The target is an HTH hxlR-type domain-containing protein from Actinomycetes, possibly a single domain of it: MADTEQPTGTQQAGEMAPDPYSRSCPSRGLLKSLGDLWTVLVVGALHEAGQPQRFKEISTRVDGISTKMLTQTLRGLERDGLIERHQYPEIPPRVTYELTDSGKGLAEALSHVETWATEHLGAVSQARARYDAEH

The starting binder is a 66-residue minibinder: MSESEEERRRRERRERFREIVMRMAILLAEGYSVFKQTGGNARAAMRAAQPDLEEAHRELDEVLAE

In silico complex, binder last:
Amino acid sequence: MADTEQPTGTQQAGEMAPDPYSRSCPSRGLLKSLGDLWTVLVVGALHEAGQPQRFKEISTRVDGISTKMLTQTLRGLERDGLIERHQYPEIPPRVTYELTDSGKGLAEALSHVETWATEHLGAVSQARARYDAEH
Amino acid sequence: MSESEEERRRRERRERFREIVMRMAILLAEGYSVFKQTGGNARAAMRAAQPDLEEAHRELDEVLAE
């Protein structure tokens, strides 16, 4: 049984374009994942924890998130390959979540955006207020 | 003439993409700042930024579908 990782049909080596918007660019995948603020908050919480977290631990770090919303967010992150869910055969079963290598890459990118925004948020807010007052 | 028009469309698409990305980054920063300032109050963070993020997400989906 040949176990190859060759996708057929559409994509093989996707580095033909010099465009930073190519499908191989990590920033493009990151930007699509950032369309939901819940994603950012949960990834940030897992990054700060630095170790696998149980559902309730994540819920506590993201105060005010509903159980339904956290469940949906974790499922989306798992589907995108940004976290792994582990179930251990204990009684009762123990379930933890942690960032994958891709998820850690996203968390690092988010940290850079957060740092920039934190350093410049006041200036951005002042500029917006001046614009809105004149328009 | 048609090649020039295709080049213009690709350039405009890239410019829109960058513009949407920058707006999303600012909105995420606003939401995360509220989240941290309120001690992790996700409802407050969502109220501050989520409607505008949803609009930016729709615009991003349009650009990515082109």
């Amino acid at each position: 049984m040949a176990d190859t990782e060759q996708p057929t049909g559409t994509q093989q080596a996707g580095e033909m374009a010099p465009d930073p918007y190519s499908r191989s660019c990590p920033s493009r995948g990151l930007l699509k994942s950032l369309g939901d603020l819940w994603t950012v908050l949960v990834v940030g919480a897992l990054h700060e924890a630095g170790q696998p977290q149980r559902f309730k631990e994540i819920s506590t770090r993201v105060d005010g998130i509903s159980t339904k919303m956290l469940t949906q967010t974790l499922r989306g992150l798992e589907r995108d390959g940004l976290i792994e869910r582990h179930q251990y055969p204990e009684i009762p079963p123990r379930v933890t979540y942690e960032l994958t290598d891709s998820g850690k890459g996203l968390a690092e990118a988010l940290s850079h955006v957060e740092t920039w925004a934190t350093e410049h948020l006041g200036a951005v807010s002042q500029a917006r207020a001046r614009y809105d007052a004149e328009h | 003439m048609s090649e020039s028009e295709e080049e213009r469309r690709r350039r405009e698409r890239r410019e829109r993409f960058r513009e949407i990305v920058m707006r999303m980054a600012i909105l995420l920063a606003e939401g995360y700042s509220v989240f941290k300032q309120t001690g992790g109050n996700a409802r407050a963070a969502m109220r501050a930024a989520q409607p505008d993020l949803e609009e930016a997400h729709r615009e991003l989906d349009e650009v990515l579908a082109e």

The site on the target is largely helical. It offers nonpolar side chains, including Leu31, Leu37, Trp38, Val40, Leu41, Val113, Trp116 and Leu121, among charged ones such as Arg28, Lys32, Glu48 and Glu114. Loops contribute Pro20 to Arg23, Cys25, Val62 and Asp63.

All structures and outcomes here come from computed predictions of the interface, not from measurements. Each candidate is compared with the parent, the best design so far. The first parent is the starting binder, which the model cannot place reliably on the target.

## Candidate 1: position 41

Serine goes in place of Asn41, a binder loop residue whose contacts are unknown. Predicted affinity increases, and this candidate becomes the parent. Ser41 only grazes the target's Asp63, too little to explain the gain; a small polar residue may suit the turn between the binder's two helices.

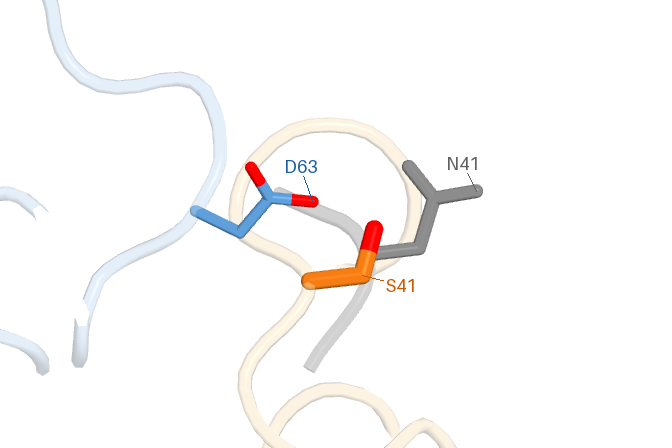
Serine in place of Asn41 near the target's Asp63, with the old side chain gray, the new one orange and target residues blue. Here and below, any dashes link polar atoms that lie close in one sampled model; the text counts only contacts that most of the models share.

## Candidate 2: positions 10 and 64

This candidate has glutamate in place of Arg10, a first-helix residue with no steady target contact, and tyrosine in place of Leu64, which rests on the target's Tyr21 and Arg28 from the second helix. It outperforms the parent in silico, and both edits are kept.

Glu10 makes no steady contact either. Tyr64 retains leucine's partners, adds the target's Ser22 and Lys32, and hydrogen-bonds to the backbone of Arg28. A broad ring with a polar tip plausibly suits this mixed surface, though the two edits cannot be separated.

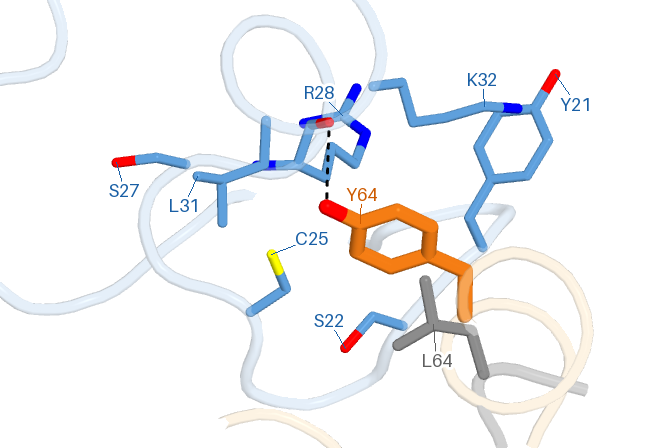
Tyrosine in place of Leu64, with the target's Tyr21, Ser22, Arg28 and Lys32.

## Candidate 3: position 35

Tyrosine goes in place of Phe35, which lies against the target's Leu41 and Val62 from late in the first helix. Predicted affinity decreases sharply, and the parent stands. The binder no longer has a reliable placement. The only addition is a hydroxyl, which may lack room or a hydrogen-bond partner in this nonpolar patch.

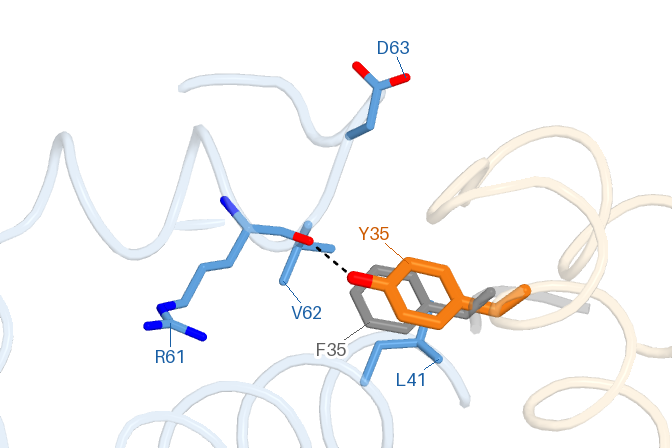
Tyrosine in place of Phe35, with the target's Leu41, Arg61 and Val62.

## Candidate 4: positions 29 and 60

The edits are leucine in place of Ala29, which sits against the target's Val113 and Glu114, and lysine in place of Leu60, which has no steady target contact. The pair underperforms in silico and is dropped. The binding geometry becomes uncertain. Leucine may be too bulky at 29, or Lys60 may disturb the binder's own fold.

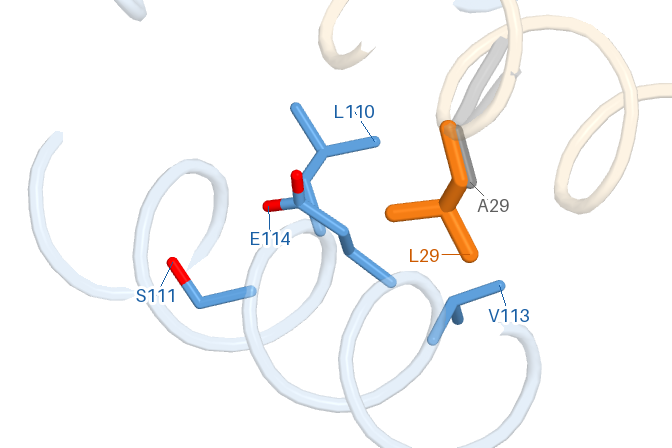
Leucine in place of Ala29, laid onto the parent's pose, near the target's Val113 and Glu114.

## Candidate 5: position 24

Isoleucine in place of Met24 changes a first-helix residue that lies on the target's Gly35. The edit is predicted to stabilize the complex and is carried forward. Ile24 only brushes Gly35, so added contact is not the explanation. A shorter, less flexible side chain may let its neighbors settle better.

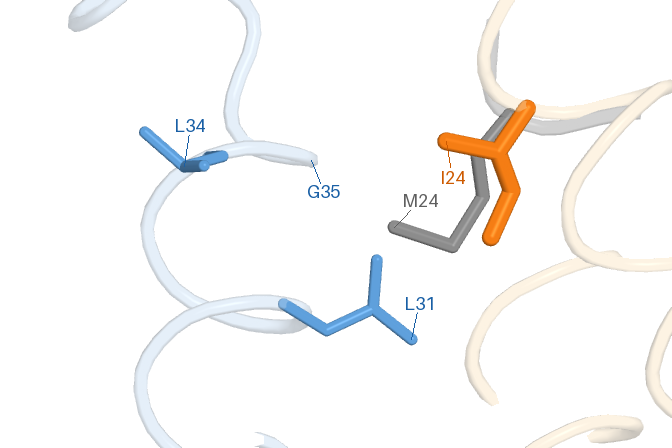
Isoleucine in place of Met24, with the target's Leu31, Leu34 and Gly35.

## Candidate 6: position 36

Histidine goes in place of Lys36, which forms a salt bridge with the target's Glu114. Predicted affinity decreases, so lysine stays. His36 hydrogen-bonds to the target's Glu48 and Glu114, and several nearby contacts shift. A mostly neutral ring is probably a poor substitute for a flexible cation beside two carboxylates.

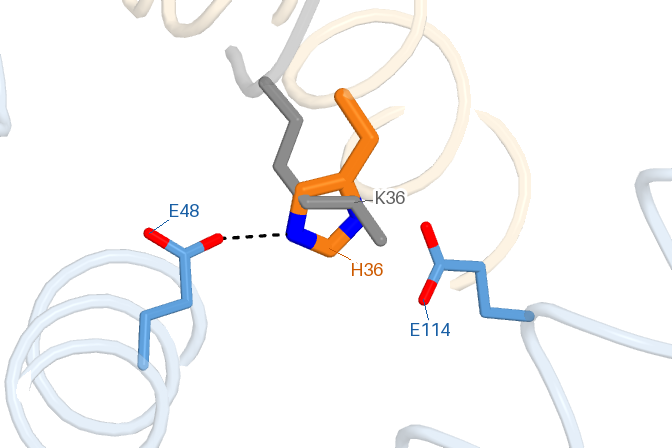
Histidine in place of Lys36, with the target's Glu48 and Glu114.

## Candidate 7: positions 36 and 65

Here arginine is in place of Lys36, the partner of the target's Glu114, and proline in place of Ala65, which has no steady contact at the end of the second helix. Together they are predicted to destabilize the complex, and neither is kept.

Arg36 preserves the salt bridge and reaches the target's Glu48, while the Pro65 backbone hydrogen-bonds to the target's Arg23. However, the binder's Arg13 loses its hydrogen bond to the target's Tyr21, and its Phe17 leaves the target's Leu31. Either edit could be responsible for this loosening.

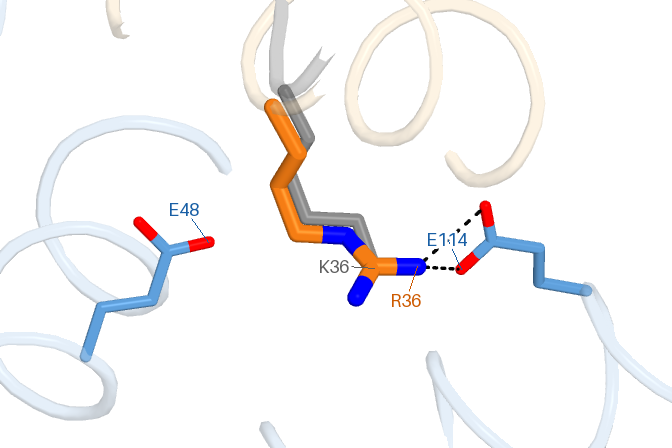
Arginine in place of Lys36, with the target's Glu48 and Glu114.

## Candidate 8: position 18

Lysine goes in place of Arg18, a first-helix residue leaning on the target's Tyr21. Predicted affinity is essentially unchanged, and the parent is retained. Lys18 makes the same contact, suggesting that either long, basic side chain serves here.

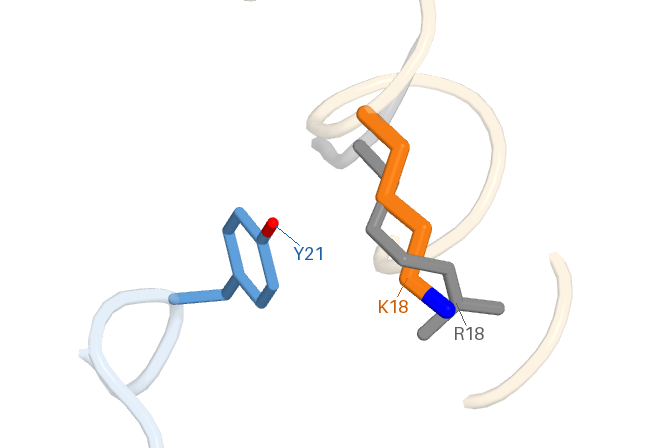
Lysine in place of Arg18, with the target's Tyr21.

## Candidate 9: positions 24 and 35

Valine in place of Ile24, which skims the target's Gly35, accompanies tyrosine in place of Phe35, which covers the target's Leu41 and Val62. The candidate underperforms badly in silico and is discarded. No dependable pose emerges. Tyr35 did the same by itself earlier, so it is the likely cause, and valine's effect remains unknown.

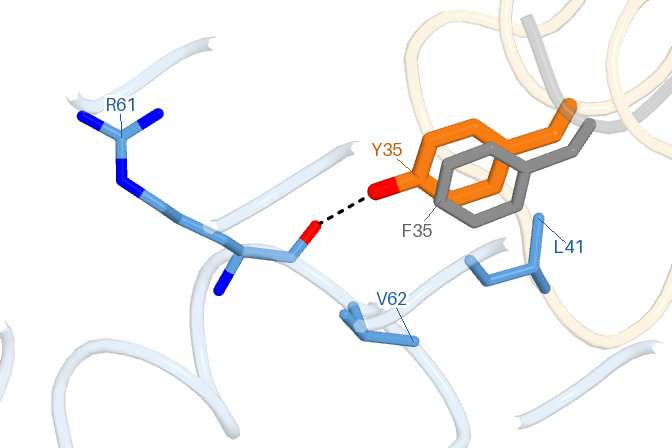
Tyrosine in place of Phe35, beside the target's Leu41, Arg61 and Val62.

## Candidate 10: position 42

Arginine goes in place of Ala42, at the start of the second helix. The alanine nestles against the target's Trp38 and Val62, and its backbone hydrogen-bonds to that of the target's Asp63. The edit is predicted to destabilize the complex severely and is rejected. The binder loses its defined position, probably because so close an approach leaves no space for a long, charged side chain.

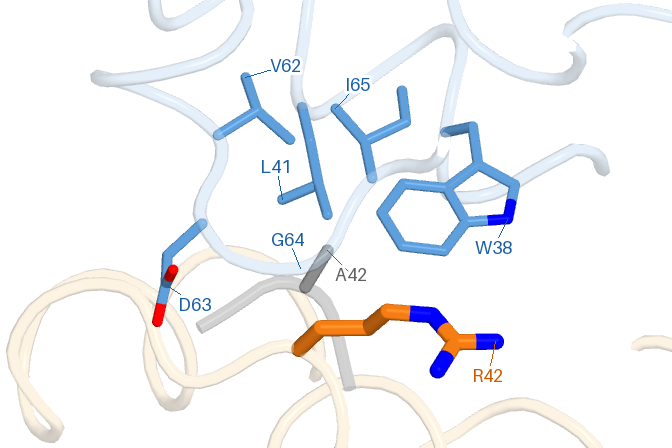
Arginine in place of Ala42, with the target's Trp38, Val62 and Asp63.

## Candidate 11: positions 29 and 60

This pair is lysine in place of Ala29, next to the target's Val113 and Glu114, and isoleucine in place of Leu60, which lacks a steady target contact. Predicted affinity decreases greatly, leaving the parent in place. The pose is again uncertain. Both larger residues tried at 29 accompany a loss, which suggests crowding, although position 60 changes each time too.

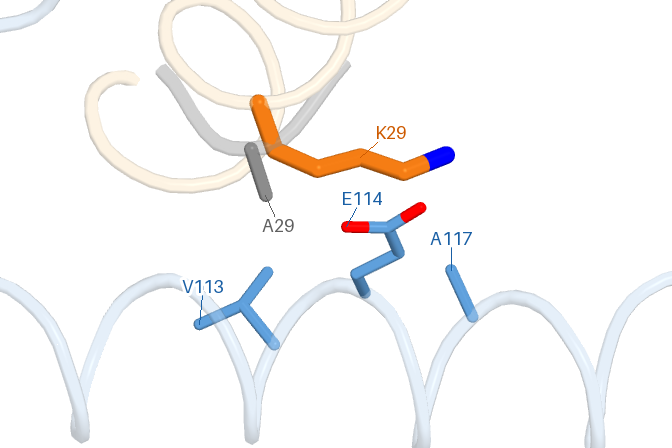
Lysine in place of Ala29, with the target's Val113, Glu114 and Ala117.

## Candidate 12: positions 17 and 35

Tyrosine goes in place of Phe17, which touches the target's Tyr21 and Leu31, and methionine in place of Phe35, which touches its Leu41 and Val62. The candidate underperforms by a wide margin in silico, and both phenylalanines stay.

Tyr17 trades the target's Tyr21 for Pro20, and Met35 holds Leu41 but loses Val62. The binder's Arg14 also loses a salt bridge to the target's Asp19. Methionine may fill its patch less well than a flat ring, but either edit could account for the loss.

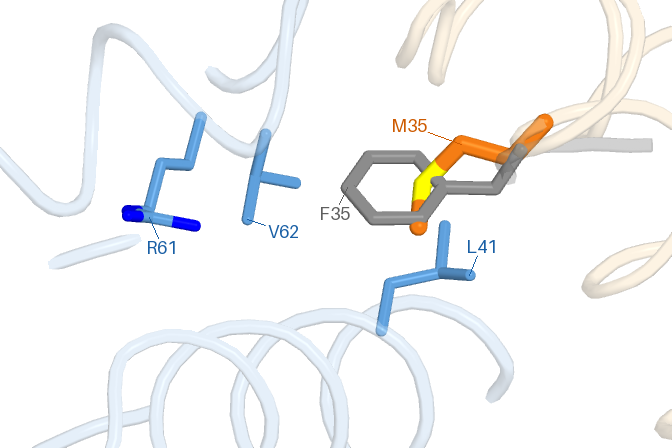
Methionine in place of Phe35, with the target's Leu41, Arg61 and Val62.

## Candidate 13: position 46

Tryptophan in place of Met46 enlarges a second-helix residue that meets the target's Leu37 and Trp38. Predicted affinity decreases, and methionine is retained. Trp46 has the same partners, so the contacts do not explain the result. A flexible chain may simply fit better than a rigid double ring.

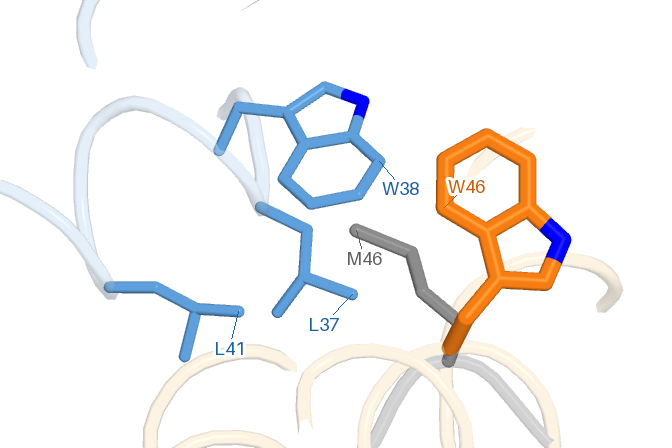
Tryptophan in place of Met46, with the target's Leu37, Trp38 and Leu41.

## Candidate 14: positions 30 and 47

The edits are isoleucine in place of Glu30, which just reaches the target's Leu121 from the first helix, and alanine in place of Arg47, which has no steady target contact. This candidate outperforms the parent in silico and succeeds it.

Ile30 now sits firmly against Leu121, and the binder's Phe17 gains the target's Pro20; Ala47 makes no steady contact. Exchanging a carboxylate for hydrocarbon beside a leucine is the natural explanation, but Ala47, which favors helix, may contribute.

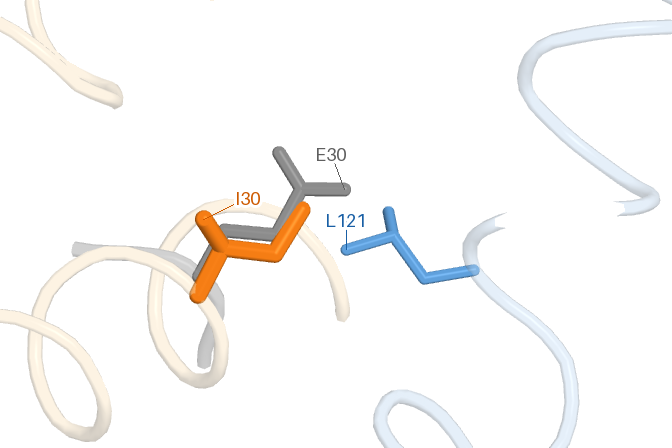
Isoleucine in place of Glu30, with the target's Leu121.

## Candidate 15: position 26

Arginine goes in place of Ile26, a first-helix residue resting on the target's Trp116. Predicted affinity decreases steeply, so isoleucine stays. Arg26 finds no steady partner. Although arginine can stack on tryptophan, here it apparently gives up a nonpolar contact without replacing it.

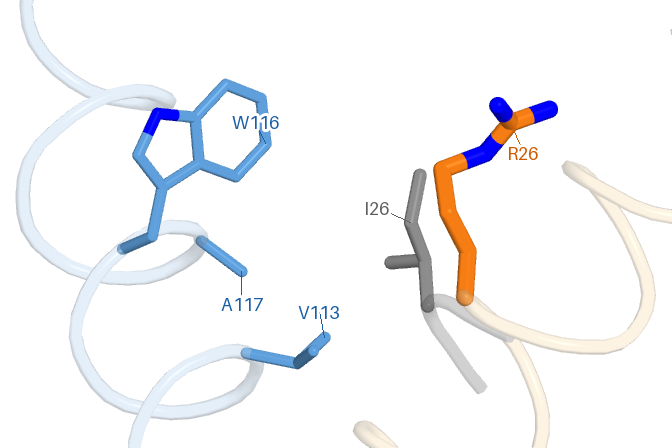
Arginine in place of Ile26, with the target's Val113, Trp116 and Ala117.

## Candidate 16: positions 28 and 31

Tyrosine in place of Leu28 comes with valine in place of Gly31. The leucine fits among the target's Gly35, Leu37 and Val40, and the glycine lightly touches its Leu37 and Leu41. The pair is predicted to destabilize the complex strongly and is dropped. The model cannot settle on a pose. Both edits add bulk to the same face of the first helix, and either may force it away from the target.

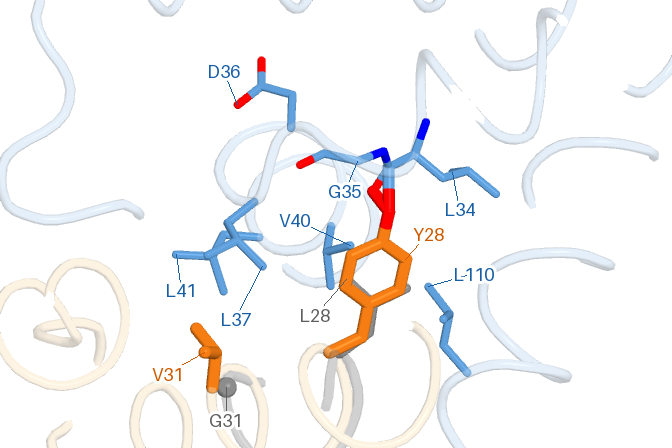
Tyrosine in place of Leu28 and valine in place of Gly31, with the target's Gly35, Leu37, Val40 and Leu41.

## Candidate 17: positions 41 and 64

Two starting residues return: asparagine in place of Ser41, which grazes the target's Asp63, and leucine in place of Tyr64, which now lies on its Cys25 and Arg28. The candidate underperforms in silico, and the parent stands.

Asn41 grazes Asp63 just as serine does. Leu64 keeps only Arg28, and the binder's Asp61 loses its salt bridge to that arginine. The ring may help organize this corner, though the loop edit could share responsibility.

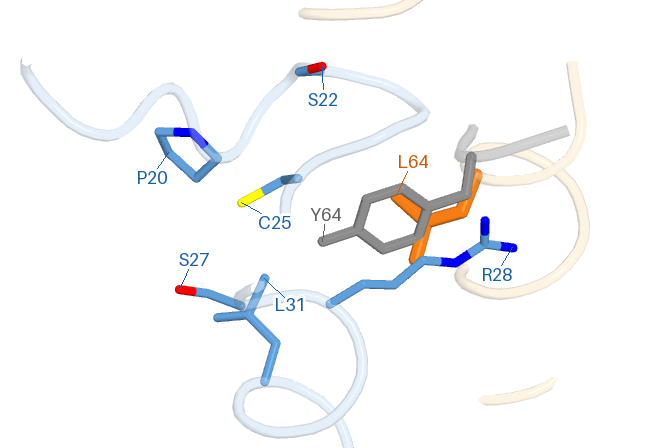
Leucine in place of Tyr64, with the target's Cys25 and Arg28.

## Candidate 18: positions 14 and 32

Tyrosine goes in place of Arg14, which leans on the target's Tyr21, and alanine in place of Tyr32, which covers its Val40 and Gly44 and hydrogen-bonds to its Glu48. Predicted affinity decreases markedly, and neither edit is kept.

Tyr14 still meets Tyr21, whereas Ala32 loses all three partners and touches only the target's Glu114. The binder's Ala29 and Ser33 lose their contacts with that glutamate. Removing the ring is the likelier cause, though it is not tested alone.

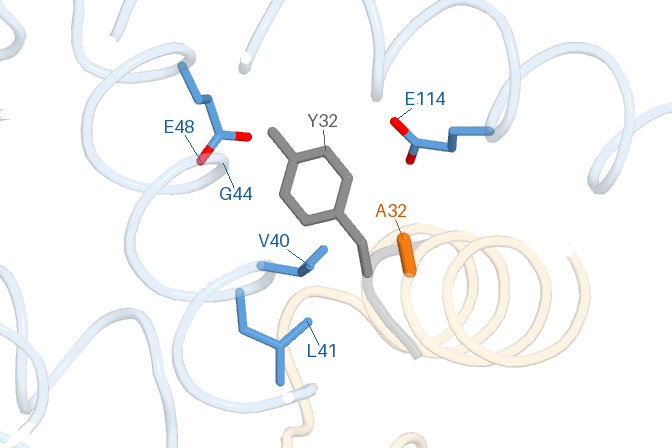
Alanine in place of Tyr32, with the target's Val40, Gly44, Glu48 and Glu114.

## What the target wants

The best design overall is candidate 14: MSESEEERRERERRERFREIVMRIAILLAIGYSVFKQTGGSARAAMAAAQPDLEEAHRELDEVYAE

It carries Glu10, Ile24, Ile30, Ser41, Ala47 and Tyr64, far outperforms the starting binder in silico, and has a confidently modelled interface.

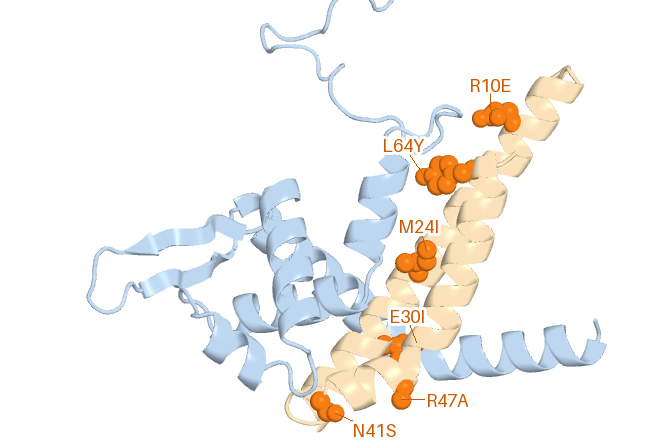
The final complex, with the target pale blue, the binder pale orange and side chains that differ from the start as orange spheres.

The predictions favor a nonpolar face on the binder's first helix: Phe17 on the target's Pro20, Tyr21 and Leu31, Ile26 on Trp116, Leu28 on Leu37 and Val40, Ile30 on Leu121, and Phe35 on Leu41 and Val62. From the second helix, flexible Met46 is preferred to tryptophan against the target's Leu37 and Trp38.

Tyrosine appears suited to mixed surfaces, with the binder's Tyr32 reaching the target's Glu48 and Tyr64 lying on Cys25 and Arg28. Complementary charges complete the modelled interface: the binder's Lys36 pairs with the target's Glu114, Asp61 with Arg28 and Lys32, and, in this final model, Glu10 with Arg23.

Close approaches seem to need small binder residues, most clearly Ala42, whose backbone meets the target's Asp63, and less certainly Ala29 and Gly31. The predictions argue against adding bulk at these positions, putting arginine at 26 or histidine at 36, and giving the ring at 35 a hydroxyl.